# Tuning a nanobody against a hemerythrin-like protein

The target is a hemerythrin-like domain-containing protein from the bacterial family Oxalobacteraceae. The site is a mostly helical surface with a hydrophobic patch among polar and charged residues.

Target sequence: MTTSLTSLWSPDLAVGSVTLDRRNRDVFEQLAAAGSRIERLDAADLTRWLRATYTQFDTLLLEEEAELAEIAYPELAFHRKLHEQARSITRTARLQLARPDSATLVADLARESCAALSFWLMRHVIDVDKLFFPYIDARYRVA

Starting nanobody: QVQLQESGGGLVQAGGSLRLSCAASGNTSNIIYMGWYRQAPGKEREFVAAIIGRYFLFYADSVKGRFTISRDNAKNTVYLQMNSLKPEDTAVYYCASDFGKYWGQGTQVTVSS

A model of the two together, with the target as the first chain:
Amino acid sequence: MTTSLTSLWSPDLAVGSVTLDRRNRDVFEQLAAAGSRIERLDAADLTRWLRATYTQFDTLLLEEEAELAEIAYPELAFHRKLHEQARSITRTARLQLARPDSATLVADLARESCAALSFWLMRHVIDVDKLFFPYIDARYRVA
Amino acid sequence: QVQLQESGGGLVQAGGSLRLSCAASGNTSNIIYMGWYRQAPGKEREFVAAIIGRYFLFYADSVKGRFTISRDNAKNTVYLQMNSLKPEDTAVYYCASDFGKYWGQGTQVTVSS
Repeated sequence: MTTSLTSLWSPDLAVGSVTLDRRNRDVFEQLAAAGSRIERLDAADLTRWLRATYTQFDTLLLEEEAELAEIAYPELAFHRKLHEQARSITRTARLQLARPDSATLVADLARESCAALSFWLMRHVIDVDKLFFPYIDARYRVA
Repeated sequence: QVQLQESGGGLVQAGGSLRLSCAASGNTSNIIYMGWYRQAPGKEREFVAAIIGRYFLFYADSVKGRFTISRDNAKNTVYLQMNSLKPEDTAVYYCASDFGKYWGQGTQVTVSS
């Protein structure tokens, strides 16, 4: 059984925003680094890396929501609701890191939470984010 | 190498239930992802459910509230409990591990009206 994660980014996941596509790619690559970080970092440094990773993921969601709001994307409320599923993942992971015995769990949590966030992001981009590409490309964007 | 074997498929009337099993064998000592996909005739394979680690469960919208994924780590087995089955659930159901690196051969589920 492998403990390594492969980045799930591919050019086919591009939604048409240079900024969003770069951030998605960076997040996939950050999540995929969990395997090497588990091997190289002690528990304290791995915990710091994980918290930074969850913050980067939460920021991705907020920035996407802000860009959709700027172009008045008509399904933004529904899109935010889907993002709450992802926030539940980072919230669950942070709760596990807050446990008194978290140092003994952090390697497993890194592997599991980064896999879960990668899976969620891939499905969200495929199933949902590509639906807003016409609005980015069309007159709904403010010129 | 990981080998996956599905079981539990069959014919059931609409509204009925089935429980699918996927037993993993081979180099299984730290499988993190186990998932279910399905493919109806003439359609693309679609995601159904996944379990990642101890805490993270995922469901396609079409099956939420009706299907439940679970695992027994001592047996290296993942289960899909399918309730309130509908004819549109008819498909070959595939188990996958490692994000689709390893696949089972599939088990047929047929839901009659």

Numbering is sequential along each chain, rather than following an antibody scheme. The target's patch includes I89, A115, A116, F119 and W120, with T92, Q96, R111, E112, S113 and R123 also in the site. The nanobody meets it with I32 and Y33 from its CDR1 loop, A50, I52, Y55, F56 and F58 from CDR2, F99 from CDR3, and F47 from the framework.

All structures here are predictions, and all outcomes come from comparing computed interfaces rather than from measurements. Each step makes one or more replacements in the reference, meaning the best design so far.

1. F56Q reduces predicted binding. The binder's F56 lies against I89, T92, E112, S113 and A116 of the target, while glutamine keeps only I89 and A116. Its neighbours suffer too: Y55 loses its hydrogen bond and packing with the target's Q96, and F58 parts from I89. The broad ring probably both covers this surface and steadies the loop. The starting design remains the reference.

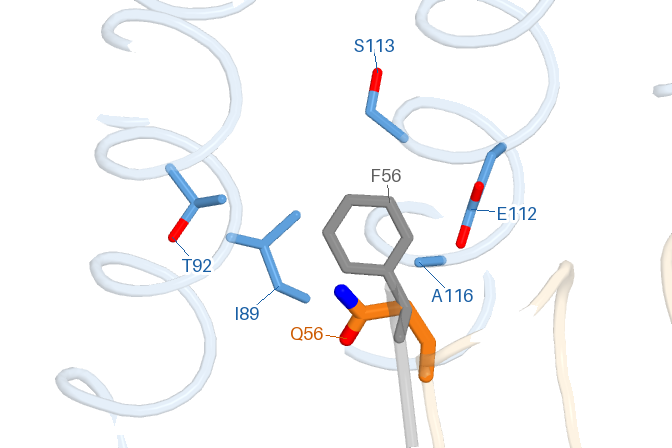
F56Q, with the old side chain in gray, the new one in orange, and target residues I89, T92, E112, S113 and A116 in blue. The close-ups each come from a single predicted structure, whose polar contacts are dashed; the description keeps to bonds found in a majority of the models.

2. I32L/Y55L is expected to enhance affinity. Leucine at 32 keeps the contacts with the target's R111 and E112 and adds A115, perhaps because it branches farther from the backbone than isoleucine. Leucine at 55 still rests against the target's Q96 but cannot make tyrosine's hydrogen bond, so that bond appears dispensable. Either replacement could be responsible for the gain, and both enter the reference.

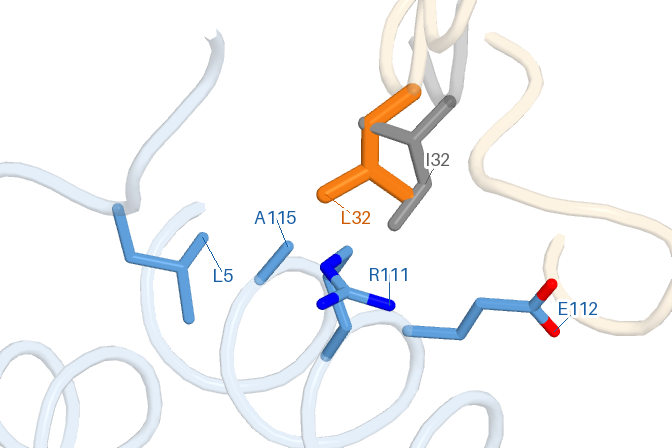
I32L beside target residues L5, R111, E112 and A115.

3. With S29G, predicted binding is essentially unchanged. Neither serine nor glycine makes a lasting contact from this CDR1 position, so there seems to be little to gain or lose. The reference keeps S29.

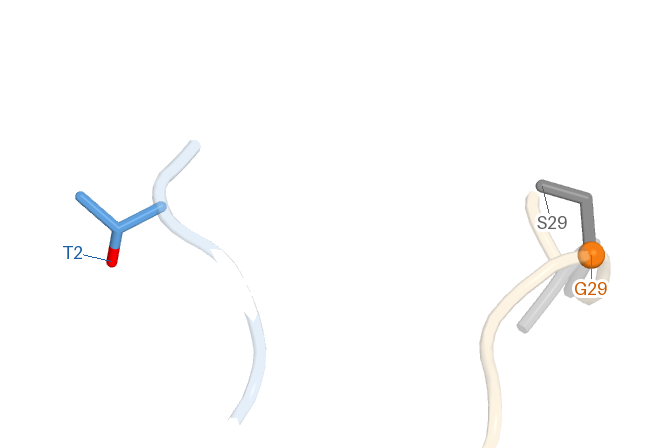
S29G, shown with the target's T2.

4. S29Y/L55M ranks about level with the reference. The tyrosine only grazes the target's T3, and methionine meets Q96 as leucine does. Exchanging one medium-sized nonpolar side chain for another apparently preserves that contact without improving it. Neither replacement is kept.

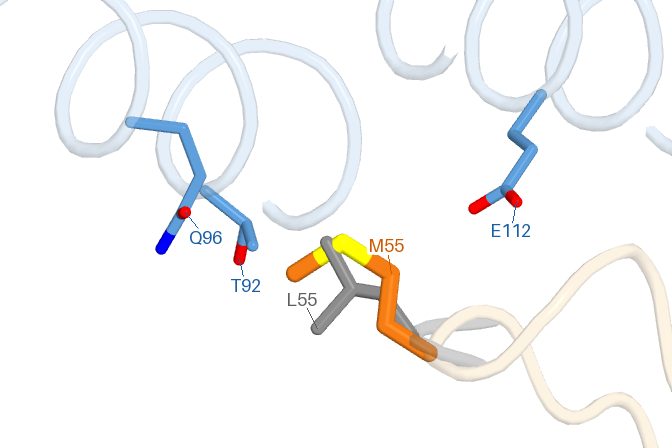
L55M with target residues T92, Q96 and E112.

5. L32F/F56V scores far below the reference and is dropped. The nanobody cannot be placed reliably on the target, so there are no new contacts to read. A ring at 32 might crowd the target's R111, E112 and A115, where leucine fits, and valine may be too short to cover the surface under F56. The two effects cannot be separated here.

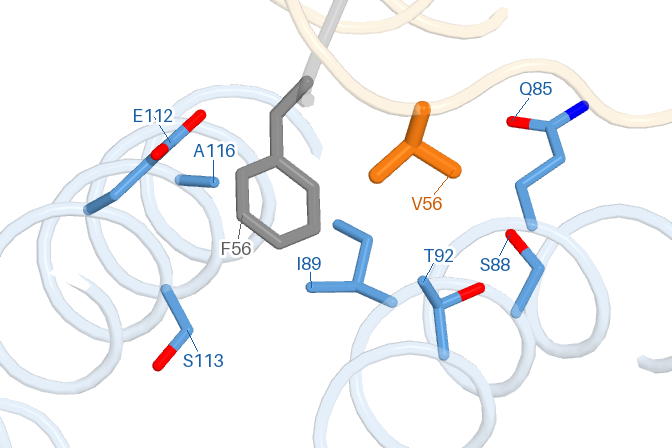
F56V among target residues including I89, T92, E112, S113 and A116.

6. N27D/S29V makes no appreciable difference to predicted binding. Both CDR1 positions lack a stable contact with the target before and after, so the new negative charge and nonpolar group seem to find no partner. The reference stands.

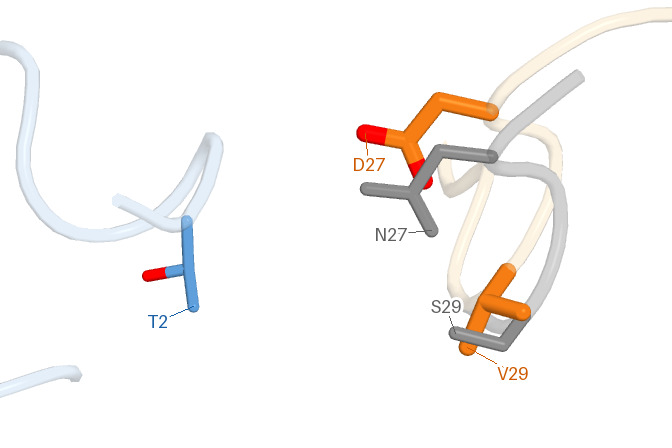
N27D/S29V, shown with the target's T2.

7. Y33F improves predicted binding. Both rings sit against the target's F119, so the contacts alone do not explain the gain. The only chemical difference is tyrosine's hydroxyl, and one possibility is that this group pays a price for leaving water without finding a hydrogen bond partner. F33 joins L32 and L55 in the reference.

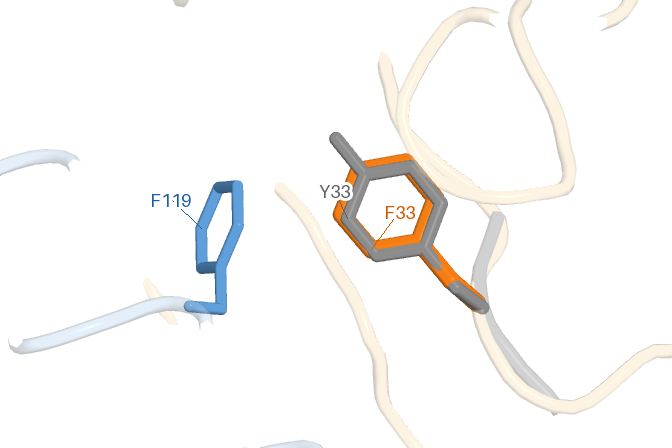
Y33F next to the target's F119.

8. The F33T variant is expected to be a weaker binder. Phenylalanine reaches the target's F119, whereas the short, polar threonine has no consistent contact. Together with the previous step, this suggests that position 33 needs both the reach and the nonpolar face of a ring. F33 stays.

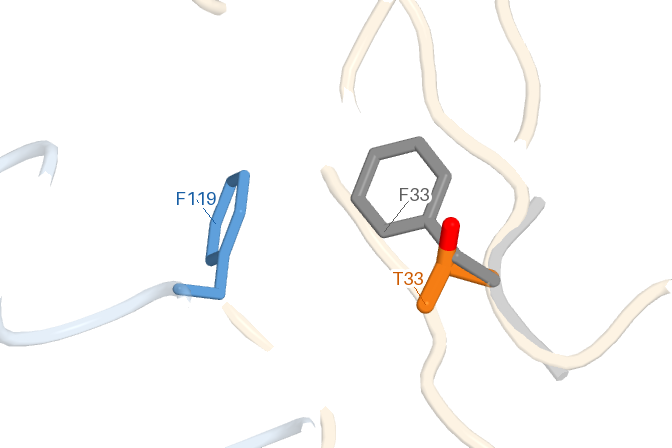
F33T, shown with the target's F119.

9. F56L greatly reduces predicted binding. The nanobody settles into a different position, where leucine keeps the target's T92 and S113 but trades I89, E112 and A116 for A93 and L109. The binder's L32 exchanges the target's R111 for A116, its I52 picks up I89, and its R54 forms a salt bridge with D108. Meanwhile, the binder's F33 and F47 both lose the target's F119, and the new contacts apparently do not compensate. Hydrophobicity alone seems insufficient at 56, and the reference keeps phenylalanine.

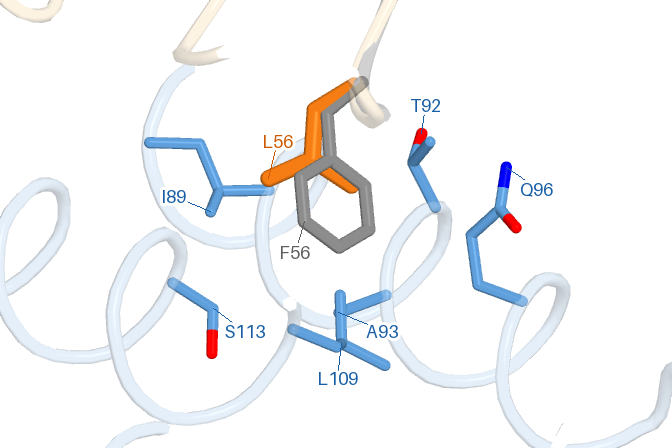
F56L, with the old binder laid onto the new pose, beside target residues I89, T92, A93, Q96, L109 and S113.

10. R54N scores about the same as the reference. Arginine might look like a natural partner for the target's E112, but from this CDR2 position it only brushes that residue, as does asparagine. Its positive charge seems to contribute little, and the replacement is not adopted.

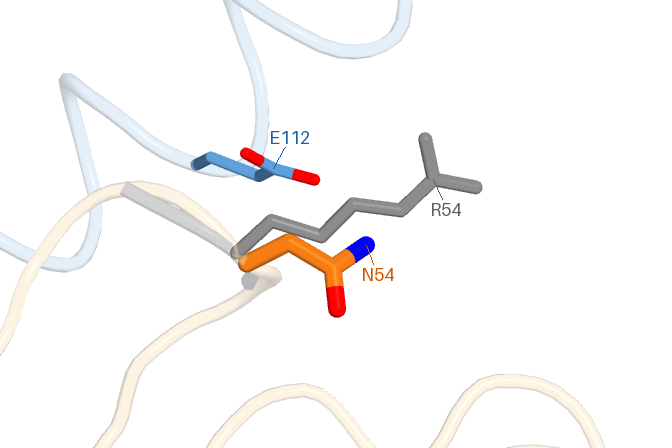
R54N near the target's E112.

11. F33W/F99P ranks lower than the reference. Tryptophan at 33 still meets the target's F119. In CDR3, however, F99 touches the target's L8, A115 and F119, and proline retains only F119. The binder's I52 also loses its hold on F119. Removing the CDR3 ring is a plausible cause, though tryptophan's bulk or proline's constrained backbone could also matter. Both replacements are discarded.

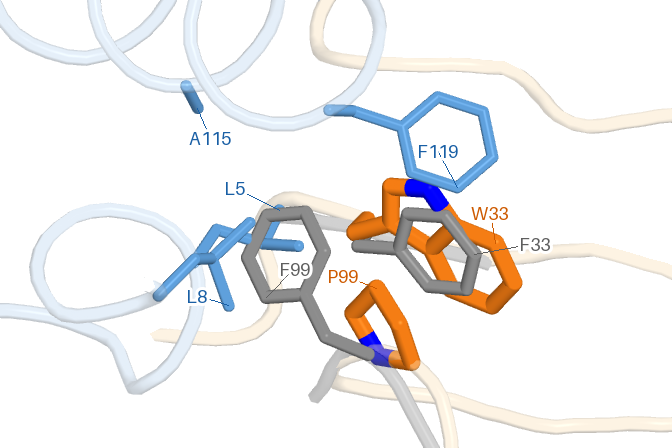
F33W/F99P with target residues L5, L8, A115 and F119.

12. F56Y leaves predicted binding about where it is. Tyrosine keeps the target's I89, E112, S113 and A116, giving up only T92. Set against glutamine and leucine, this points to the flat aromatic ring as the important feature at 56. The extra hydroxyl brings no clear benefit, so F56 remains.

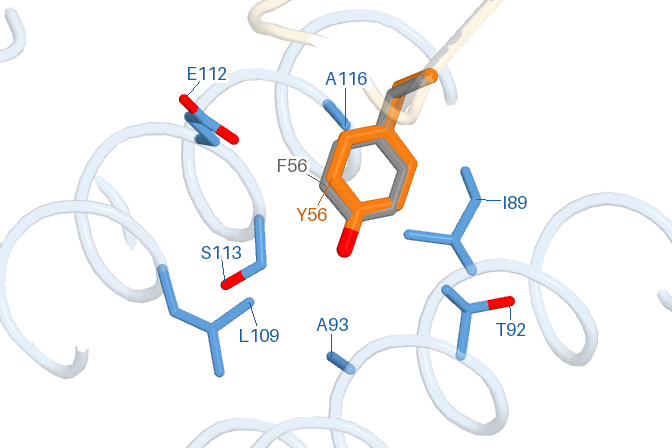
F56Y among target residues including I89, T92, E112, S113 and A116.

13. S29Q/N30S is expected to have little effect on affinity. Position 29 still has no regular partner, and position 30 swaps glancing contacts with the target's M1 and T3 for an equally faint one with T2. This stretch of CDR1 again looks peripheral, and the reference is retained.

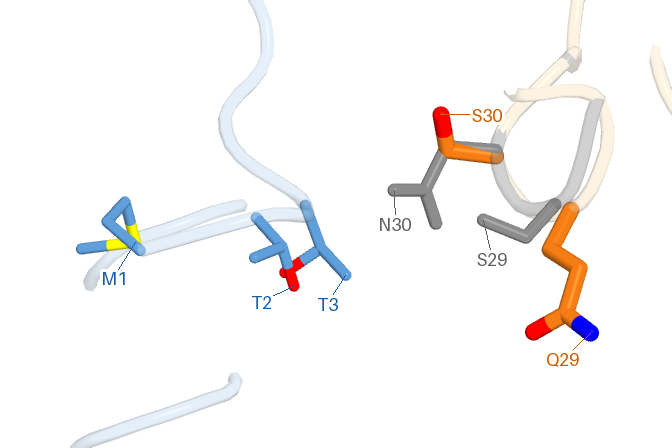
S29Q/N30S with target residues M1, T2 and T3.

14. G53D is expected to make a much weaker binder. Glycine in this CDR2 position only skims the target's E112, while aspartate presses against it, bringing two negative charges together. The binder's L32 also loses the target's E112, and its I52 loses F119. Repulsion is a likely cause, although a side chain of any kind might fit poorly where glycine sits. G53 is kept.

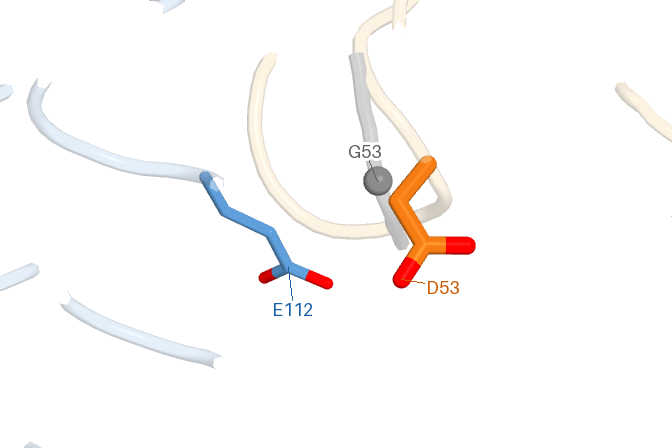
G53D beside the target's E112.

15. G53F/F56G ranks far lower than the reference and is not carried forward. No dependable arrangement of the complex emerges, so any explanation is tentative. The pair adds bulk near the target's E112 and removes the ring that reaches from the target's I89 to A116. Either could be damaging, and a ring at 53 evidently does not stand in for one at 56.

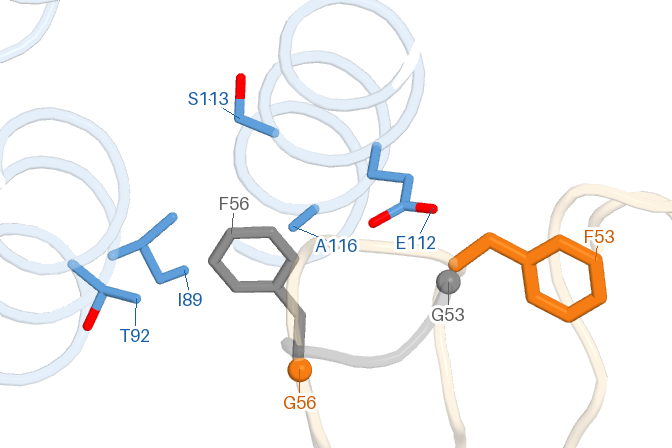
G53F/F56G, with the variant laid onto the earlier design's pose, beside target residues I89, T92, E112, S113 and A116.

The best design overall is the reference from step 7, carrying I32L/Y33F/Y55L. It ranks far higher than the starting nanobody, and its interface is predicted with confidence.

Final nanobody: QVQLQESGGGLVQAGGSLRLSCAASGNTSNILFMGWYRQAPGKEREFVAAIIGRLFLFYADSVKGRFTISRDNAKNTVYLQMNSLKPEDTAVYYCASDFGKYWGQGTQVTVSS

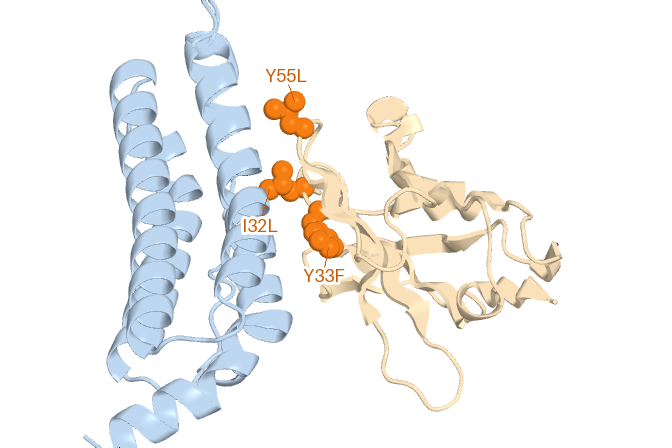
The whole final complex, with the target in pale blue, the binder in pale orange, and the side chains from I32L/Y33F/Y55L as orange spheres.

Against this target, the predictions favor a closely fitted, largely nonpolar face. The target's F119 is its hub, surrounded by the binder's F33, F47, A50, I52, F58 and F99, although of these only 33 and 99 are varied here. At 33, phenylalanine does better than tyrosine or threonine. At 99, keeping phenylalanine looks prudent, on the evidence of a paired replacement.

The other anchor is binder position 56, where the predictions favor an aromatic ring, phenylalanine or tyrosine, across the target's I89, E112, S113 and A116. Leucines at 32 and 55 are favored as a pair, the first against the target's R111, E112 and A115 and the second against Q96. Binder positions 27, 29, 30 and 54 tolerate the replacements tried but show no gain. The changes to avoid are removing the ring at 33 or 56, and replacing G53 with an acidic residue, or possibly a bulky one, next to the target's E112.